# Side-chain swaps in a minibinder against glutaredoxin-2

Our target was mitochondrial glutaredoxin-2, with this sequence: MGSQESLKKARTLIESEISKNKVQVFSKTYCPYCKMAKDALKAAGIDYNVMELDNRSDGSAIQDVLKEMTGARSVPRVFINGKCIGGGSETKALQVQGKLVQMVNAS

And here is the 66-residue minibinder we started from: SKYFMAVFKKLYYAIFLKDEKAIKKVFEEYRKKEGLSKEEAMDLFYKKFKDDNEDAAEFFKKVVKQ

Co-folded model of the target and the binder:
Amino acid sequence: MGSQESLKKARTLIESEISKNKVQVFSKTYCPYCKMAKDALKAAGIDYNVMELDNRSDGSAIQDVLKEMTGARSVPRVFINGKCIGGGSETKALQVQGKLVQMVNAS
Amino acid sequence: SKYFMAVFKKLYYAIFLKDEKAIKKVFEEYRKKEGLSKEEAMDLFYKKFKDDNEDAAEFFKKVVKQ
């Protein structure tokens, strides 16, 4: 686990990203489950913001805070309107069910 | 390393596809080429997968221990 200061900074960053972006994906560039989530959002015509944690020095601290917030450290972590909908499998399932657009549009 | 990451990505996609034969083949080729014991090679990939996706890490470990 990172220092208390680095975890606090990571929490502030996460909360900022999920607040300002209707759809926020925490991802790693080489992860096939992350690609699955992104493809599902794209197939639904949904724009999303992405943070690639493997390109960041604070990536591990962000994953630690995501575990605390959502119950899972794994990528992808997908947020719609500030709420975690899960990872790649959950995002794909919602896309197949045709539910993603209504979740994005539910203010 | 560049070679490790290339093999790691291959394994990751094989895990994603649940292709157990591909996982074993790619893992053994890496292990033998690098001159590593089964345990040494398994530990390298397991630690990397666990950082990304614990279910993938556990599936990898199960398959290569068979």

Every structure and binding effect I describe was computed, and nothing was measured.

Let's look at the site. The target offered a largely nonpolar patch made of Y30, C31, P32 and Y33, where a loop runs into a helix, with M36 a turn further on. Nearby lay more polar features: the positive charges of K28 and R73, the amide of Q63, and the loop backbone around S74 and V75.

The binder's first helix covered the patch, with F8 and K9 against target Y30, Y12 across target Y30 through Y33, Y13 on target P32, and F16 on target P32, Y33 and M36. From the third helix, D51 and D52 reached the polar region, and N53, in the following loop, rested against target S74.

A script chose the swaps, always in the binder. Each design was built on the best one so far, which I'll call the parent, and compared with it.

## K48N + N53D

The design with K48N + N53D ranked far lower than the parent. K48, in the third helix, had only grazed target Y30, and asparagine there made no lasting contact. In the loop, N53 had leaned on target S74, whereas aspartate just brushed S74 and Y33. Binder D52 gained some packing against target V75. An extra negative charge beside two aspartates may have been unwelcome, but we can't separate that from losing the lysine.

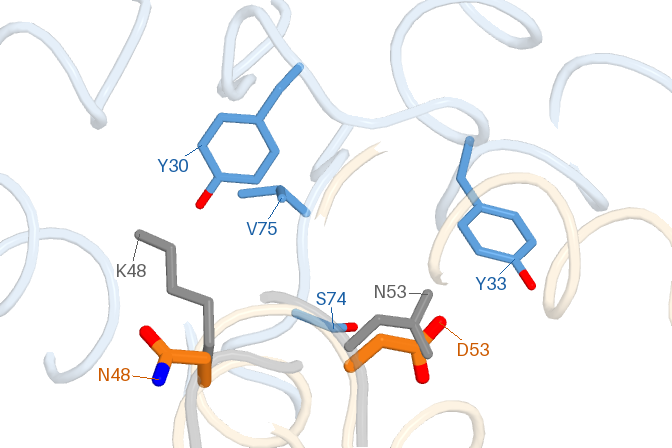
N53D and K48N are shown with target Y30, Y33, S74 and V75, with old side chains in gray, new ones in orange and target residues in blue. Here and below, any dashes link polar atoms that lie close in one sampled model; the discussion ignores those that don't recur across predictions.

## D52G + A56W

D52G + A56W ranked far worse. Binder D52 had formed a salt bridge with target K28, a hydrogen bond with target Y30 and a backbone-to-backbone hydrogen bond with target V75. A56, in the fourth helix, had scarcely reached target Y33. After the swaps, the binder could not be placed reliably. Glycine removes the carboxylate and loosens a helix, while tryptophan demands much more room than alanine, so either could have been responsible.

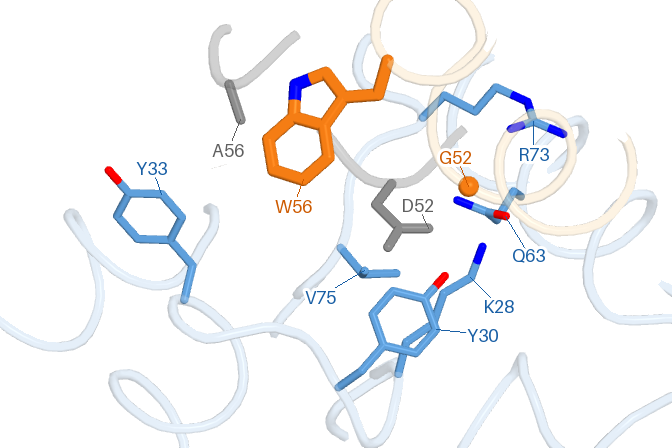
D52G and A56W appear with target K28, Y30, Y33, Q63, R73 and V75.

## Y12E + F16M

With Y12E + F16M, the design ranked far below the parent. These two rings on the first helix had together covered target Y30 through Y33, plus M36, and without them no dependable arrangement of the complex emerged. I would suspect the glutamate, since a charge is costly to bury against proline and aromatic rings, although methionine also gave up a flat packing surface.

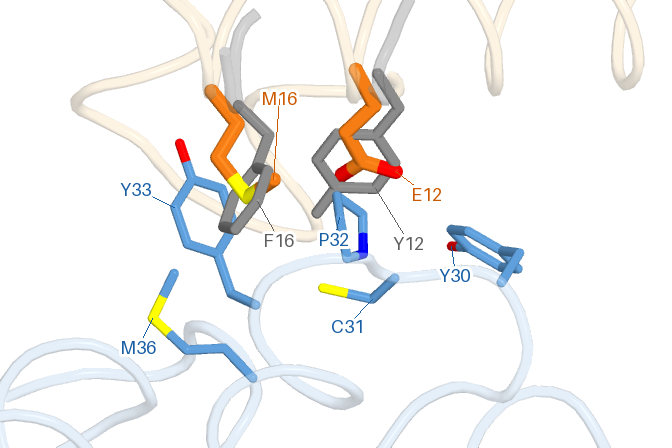
Here are Y12E and F16M beside target Y30, C31, P32, Y33 and M36.

## Y12G + N53Q

Y12G + N53Q also ranked much lower. Where the binder's tyrosine had spanned the patch, glycine kept only a glancing contact with target P32. The longer glutamine at loop position 53 lay against target Y33 instead of S74. Plausibly, removing the ring left a gap that this shifted contact could not make up for.

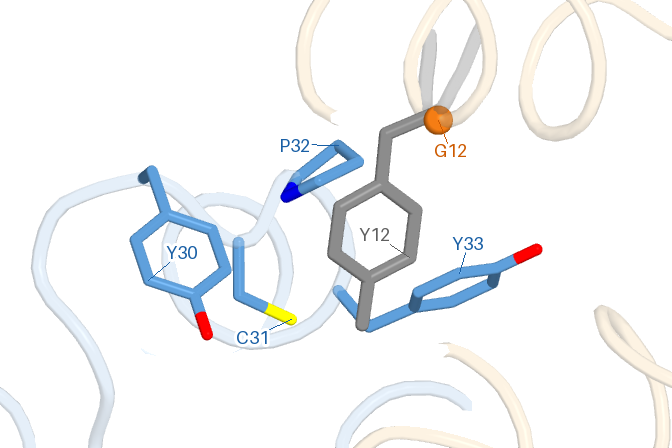
Y12G is shown against target Y30, C31, P32 and Y33.

## L17E + E39K

The pair L17E + E39K ranked about level with the parent, which stayed in place. Neither position 17 in the first helix nor position 39 in the third held a persistent contact with the target, before or after. That probably explains why such substantial changes in charge made little difference.

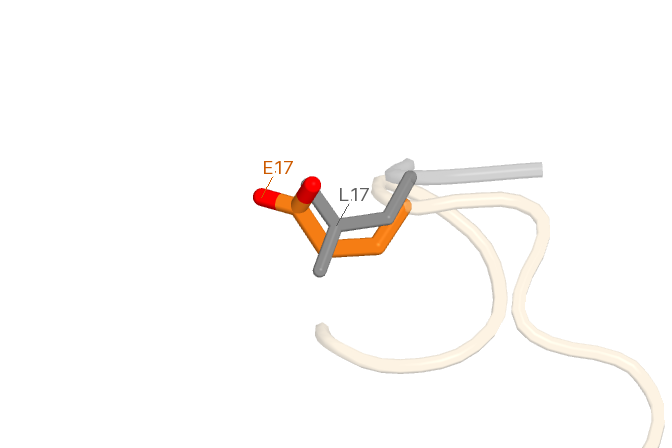
This view shows L17E, with no target residue near enough to be drawn.

## F8L + Y12A

Combining F8L + Y12A gave a design that ranked far worse. Leucine at position 8 still sat against target Y30, as phenylalanine had. Alanine at 12, however, retained target P32 and lost Y30, C31 and Y33. The contacts suggest position 12 as the larger problem, because a methyl group can cover little of the surface that a ring does.

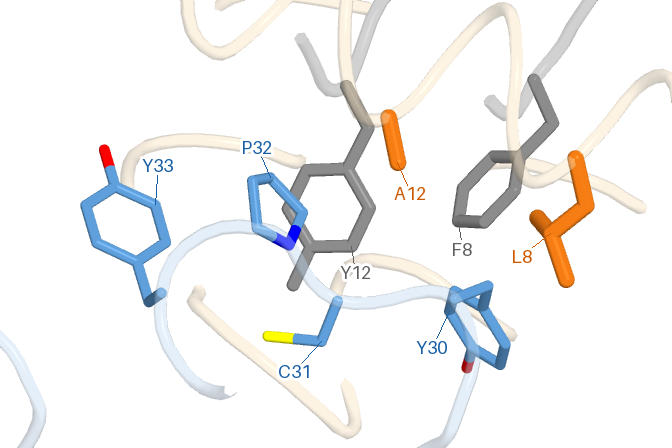
Y12A and F8L are drawn with target Y30, C31, P32 and Y33.

## Y13F + F16L

Y13F + F16L ranked much worse than the parent. Without its hydroxyl, the ring at binder position 13 went from resting on target P32 to hardly meeting it. Leucine at 16 still reached target P32, Y33 and M36. The first helix may have fitted less closely, but these modest contact changes don't fully explain so large a drop.

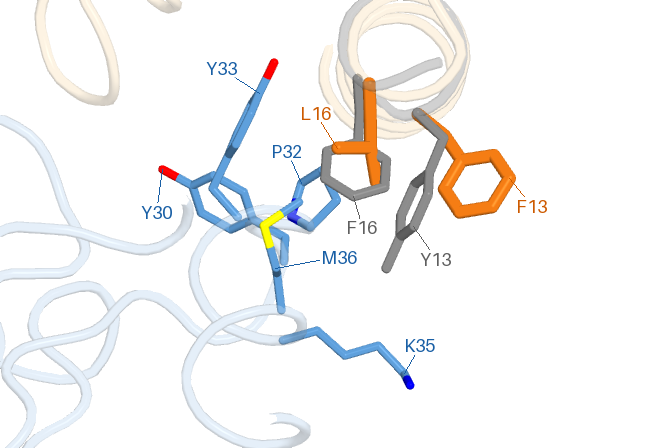
F16L and Y13F appear alongside target Y30, P32, Y33, K35 and M36.

## F16A + D52K

Next came F16A + D52K, which ranked far lower. The binder's position on the target became uncertain, so we can reason only from the old contacts. Alanine removed the ring that had lain on target P32, Y33 and M36. Lysine put a positive charge where aspartate had paired with target K28, and repulsion there is a likely contributor.

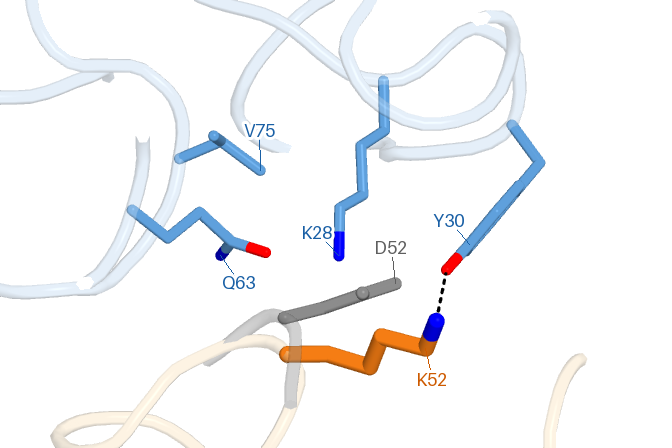
D52K is shown with target K28, Y30, Q63 and V75.

## F16A + L17N

F16A + L17N ranked lower than the parent. Alanine at 16 kept contact with target P32 and Y33 but no longer reached M36, while binder position 17 stayed out of steady contact. The cost might have come from reduced packing, or from asparagine, which tends to sit poorly in a helix. The drop was milder than with F16A + D52K, supporting our suspicion of that lysine.

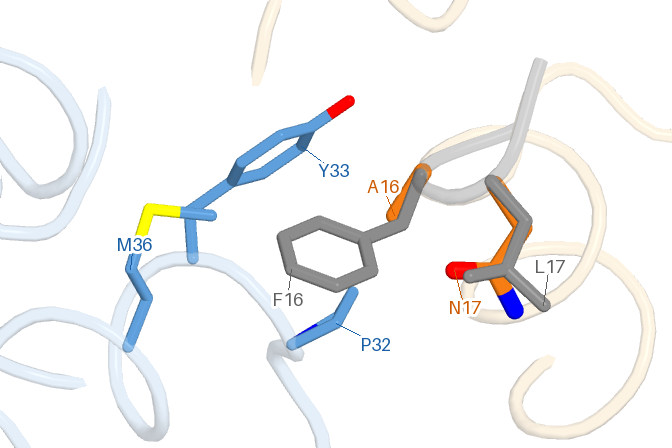
Here are F16A and L17N with target P32, Y33 and M36.

## F8Y + Y12W

F8Y + Y12W ranked higher, and this design became the parent. Both first-helix positions stayed aromatic and kept their partners, with Y8 on target Y30 and W12 across target Y30 through Y33.

The contact changes appeared elsewhere. Binder N53 gained a hydrogen bond to the backbone of target V75, and binder E54 gained a backbone hydrogen bond with target S74. Binder D52 lost its packing against target K28 but kept the salt bridge. Perhaps the larger side chains adjusted how the binder sat against the target's loop, though neither swap can take the credit alone.

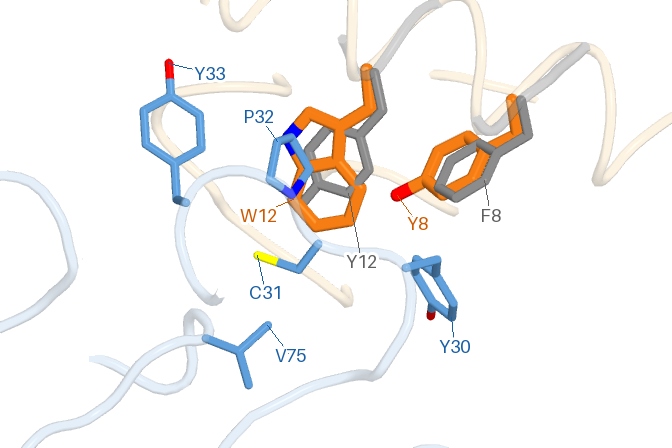
Y12W and F8Y are drawn beside target Y30, C31, P32, Y33 and V75.

## D52Q + N53Q

Against this new parent, D52Q + N53Q ranked far worse. Binder D52 had engaged target K28, Y30 and V75, and binder N53 had engaged target S74 and V75. With both turned to glutamine, there was no trustworthy model of the complex. The swaps removed a charge and lengthened both side chains, which probably disturbed closely spaced polar interactions.

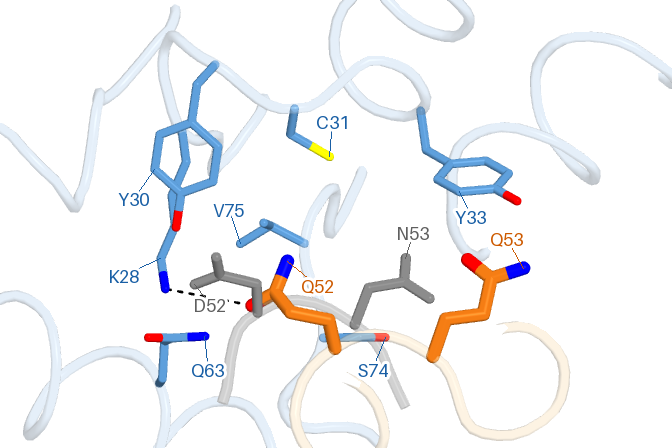
D52Q and N53Q appear among target residues including K28, Y30, S74 and V75.

## K9R + I15N

The design carrying K9R + I15N ranked much lower. In the first helix, K9 had lain against target Y30, and I15 had lightly touched target Y33. Neither replacement held a steady contact. Notice that arginine preserved the charge, so what lysine offered may have been the fit of its hydrocarbon chain against the ring. Asparagine at 15 could also have unsettled the helix.

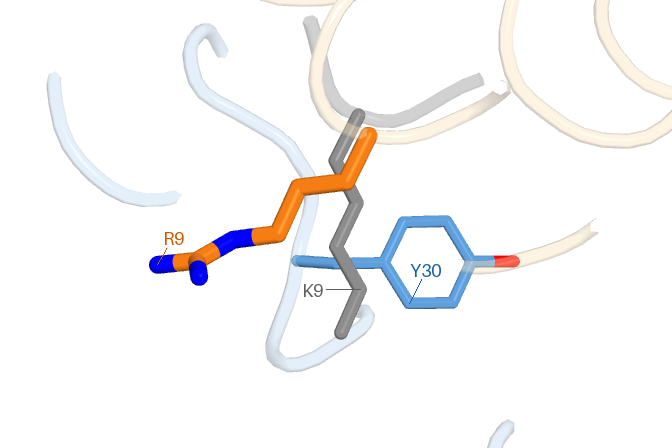
K9R is shown next to target Y30.

## W12G + F49L

W12G + F49L ranked far below the parent. Glycine again reduced broad coverage of the patch to a faint touch on target P32. Position 49, in the binder's third helix, had no sustained target contact with either side chain, though it might have mattered to the fold. This added to the evidence that position 12 needed a ring.

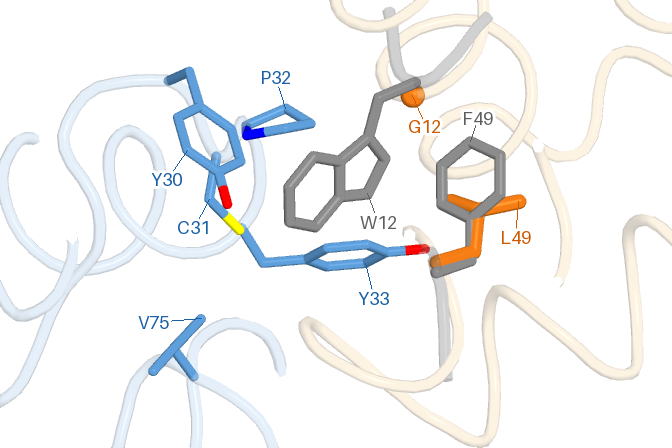
This view shows W12G and F49L with target Y30, C31, P32, Y33 and V75.

## K48L + D51N

With K48L + D51N, the design ranked far worse. In this parent, K48 donated a hydrogen bond to target Y30, and leucine lost that contact. Asparagine at 51 preserved the backbone hydrogen bonds with target Q63 and R73 and made another hydrogen bond to R73, but the salt bridges to target K28 and R73 were gone. A neutral amide was probably a poor substitute between positive charges, although both swaps removed something.

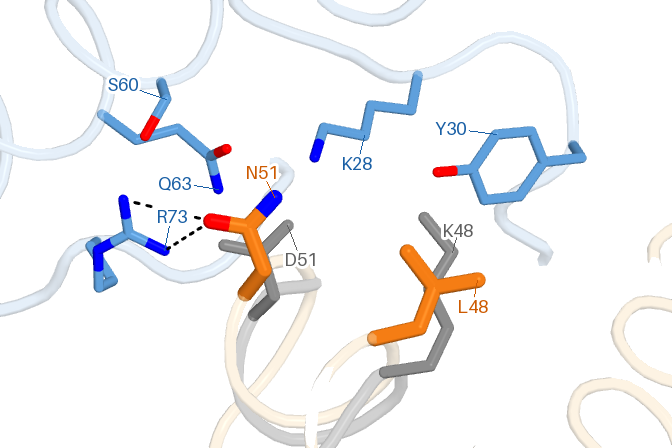
D51N and K48L are drawn with target K28, Y30, S60, Q63 and R73.

## D51L + E54V

D51L + E54V likewise ranked far lower. The backbone hydrogen bonds survived, linking binder position 51 with target Q63 and R73, and position 54, in the fourth helix, with target S74. What disappeared, once more, were the salt bridges from D51. That shared loss suggests the charge mattered, though valine's low preference for helices may have added to the cost.

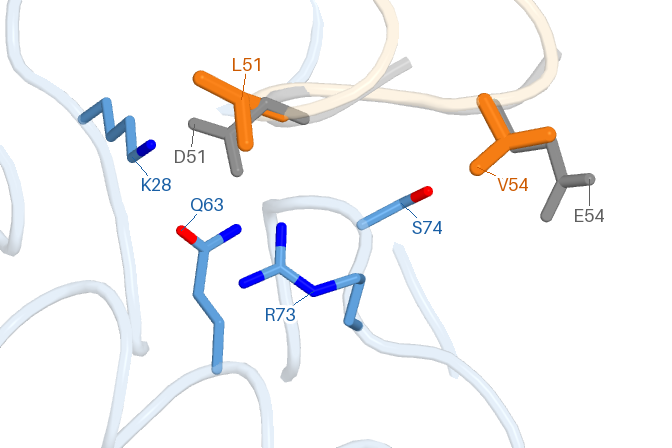
D51L and E54V appear with target K28, Q63, R73 and S74.

## M5Q + E54I

M5Q + E54I ranked much worse than the parent. M5, early in the first helix, had rested on target Y30, and E54 had made its backbone hydrogen bond with target S74. The new design could not be positioned with any certainty. Glutamine is a more polar neighbor for a ring, and branched isoleucine could have strained the start of the fourth helix, but the contacts don't settle the cause.

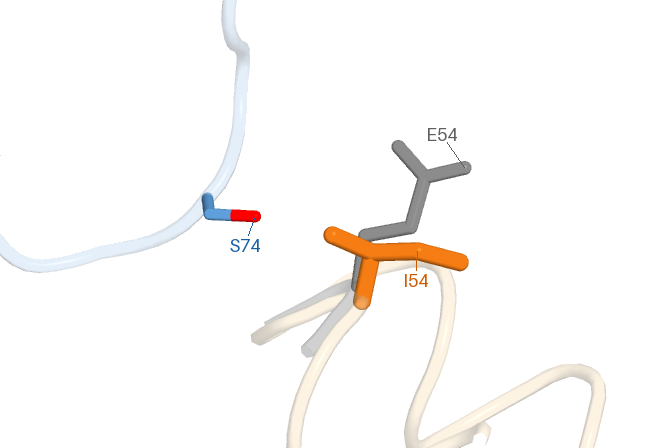
E54I is shown beside target S74.

## F16R + D52E

The swaps F16R + D52E ranked far lower, leaving no reliable placement of the binder. Arginine brought a charge to a position that had faced target P32, Y33 and M36. Glutamate kept the charge at 52 but added a carbon, possibly overshooting the spacing that had suited target K28 and Y30. Since they came together, we can't tell whether glutamate alone would have been tolerated.

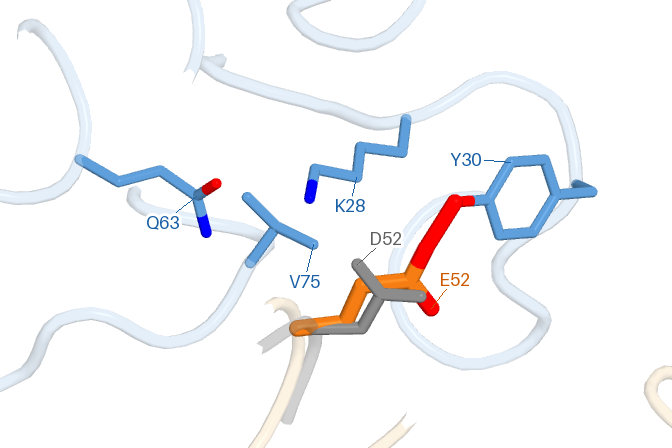
Here is D52E with target K28, Y30, Q63 and V75.

## W12F + F16A

W12F + F16A ranked better than the parent and replaced it. Phenylalanine at 12 still spanned target Y30 through Y33. Alanine at 16 retained target P32 and Y33 while giving up M36, and binder N53 gained packing against target Y33.

Remember that F16A had appeared in two lower-ranking designs, each with a different partner swap and the earlier parent. Here, the two smaller side chains may have let the binder's loop settle closer. It is also possible that W12F helped enough to outweigh a cost from alanine.

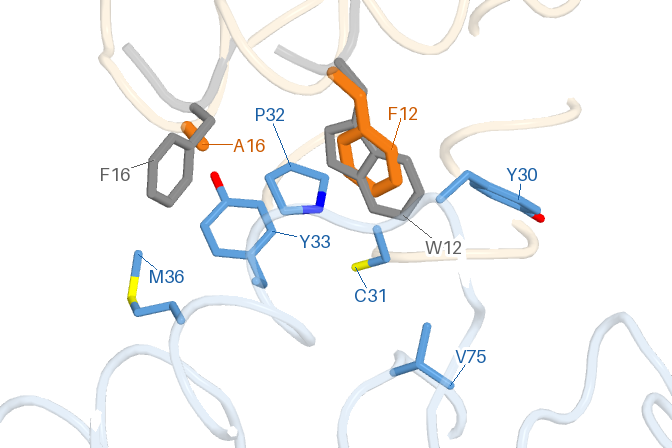
W12F and F16A are shown with target Y30, C31, P32, Y33, M36 and V75.

## F8Y + Y12F + F16A

That last design was the best overall, carrying F8Y + Y12F + F16A relative to the start. It ranked far higher than the starting design, and its interface was predicted with confidence.

Here is its sequence: SKYFMAVYKKLFYAIALKDEKAIKKVFEEYRKKEGLSKEEAMDLFYKKFKDDNEDAAEFFKKVVKQ

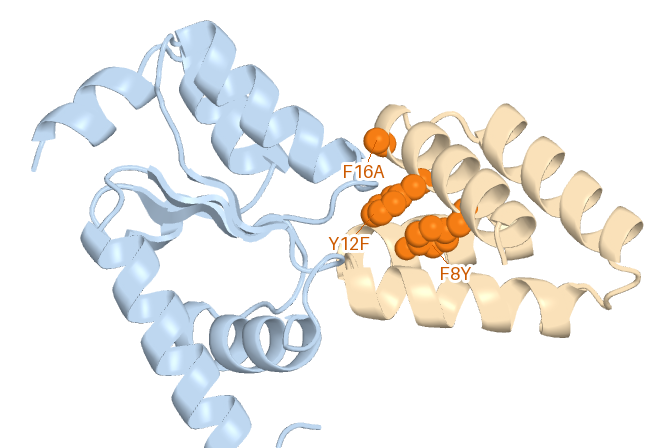
The whole final complex shows the target in pale blue and the binder in pale orange, with side chains that differ from the start as orange spheres.

So what does this target want from a binder? All the swaps came in pairs, which makes preferences at single positions inferences. On the first helix, the predictions favored an aromatic ring at position 12, spread across target Y30 through Y33, with phenylalanine in the best design. Around it, binder M5, Y8 and K9 lay against target Y30, and binder Y13 against target P32. Position 16 could be as small as alanine, at least alongside F12.

On the polar side, the predictions favored aspartates at binder positions 51 and 52, the first pairing with target K28 and R73 and the second with target K28 and Y30. They also favored keeping K48 for its hydrogen bond to target Y30, and N53 and E54 along the target's loop at S74 and V75.

They argued against a tiny or charged residue at 12, against neutralizing or reversing either aspartate, and against assuming that a similar side chain will do, since designs containing K9R, Y13F, D52E or N53Q all ranked far lower. The best predicted binding came with a ring over the nonpolar patch and short acidic side chains at the positive charges beside it.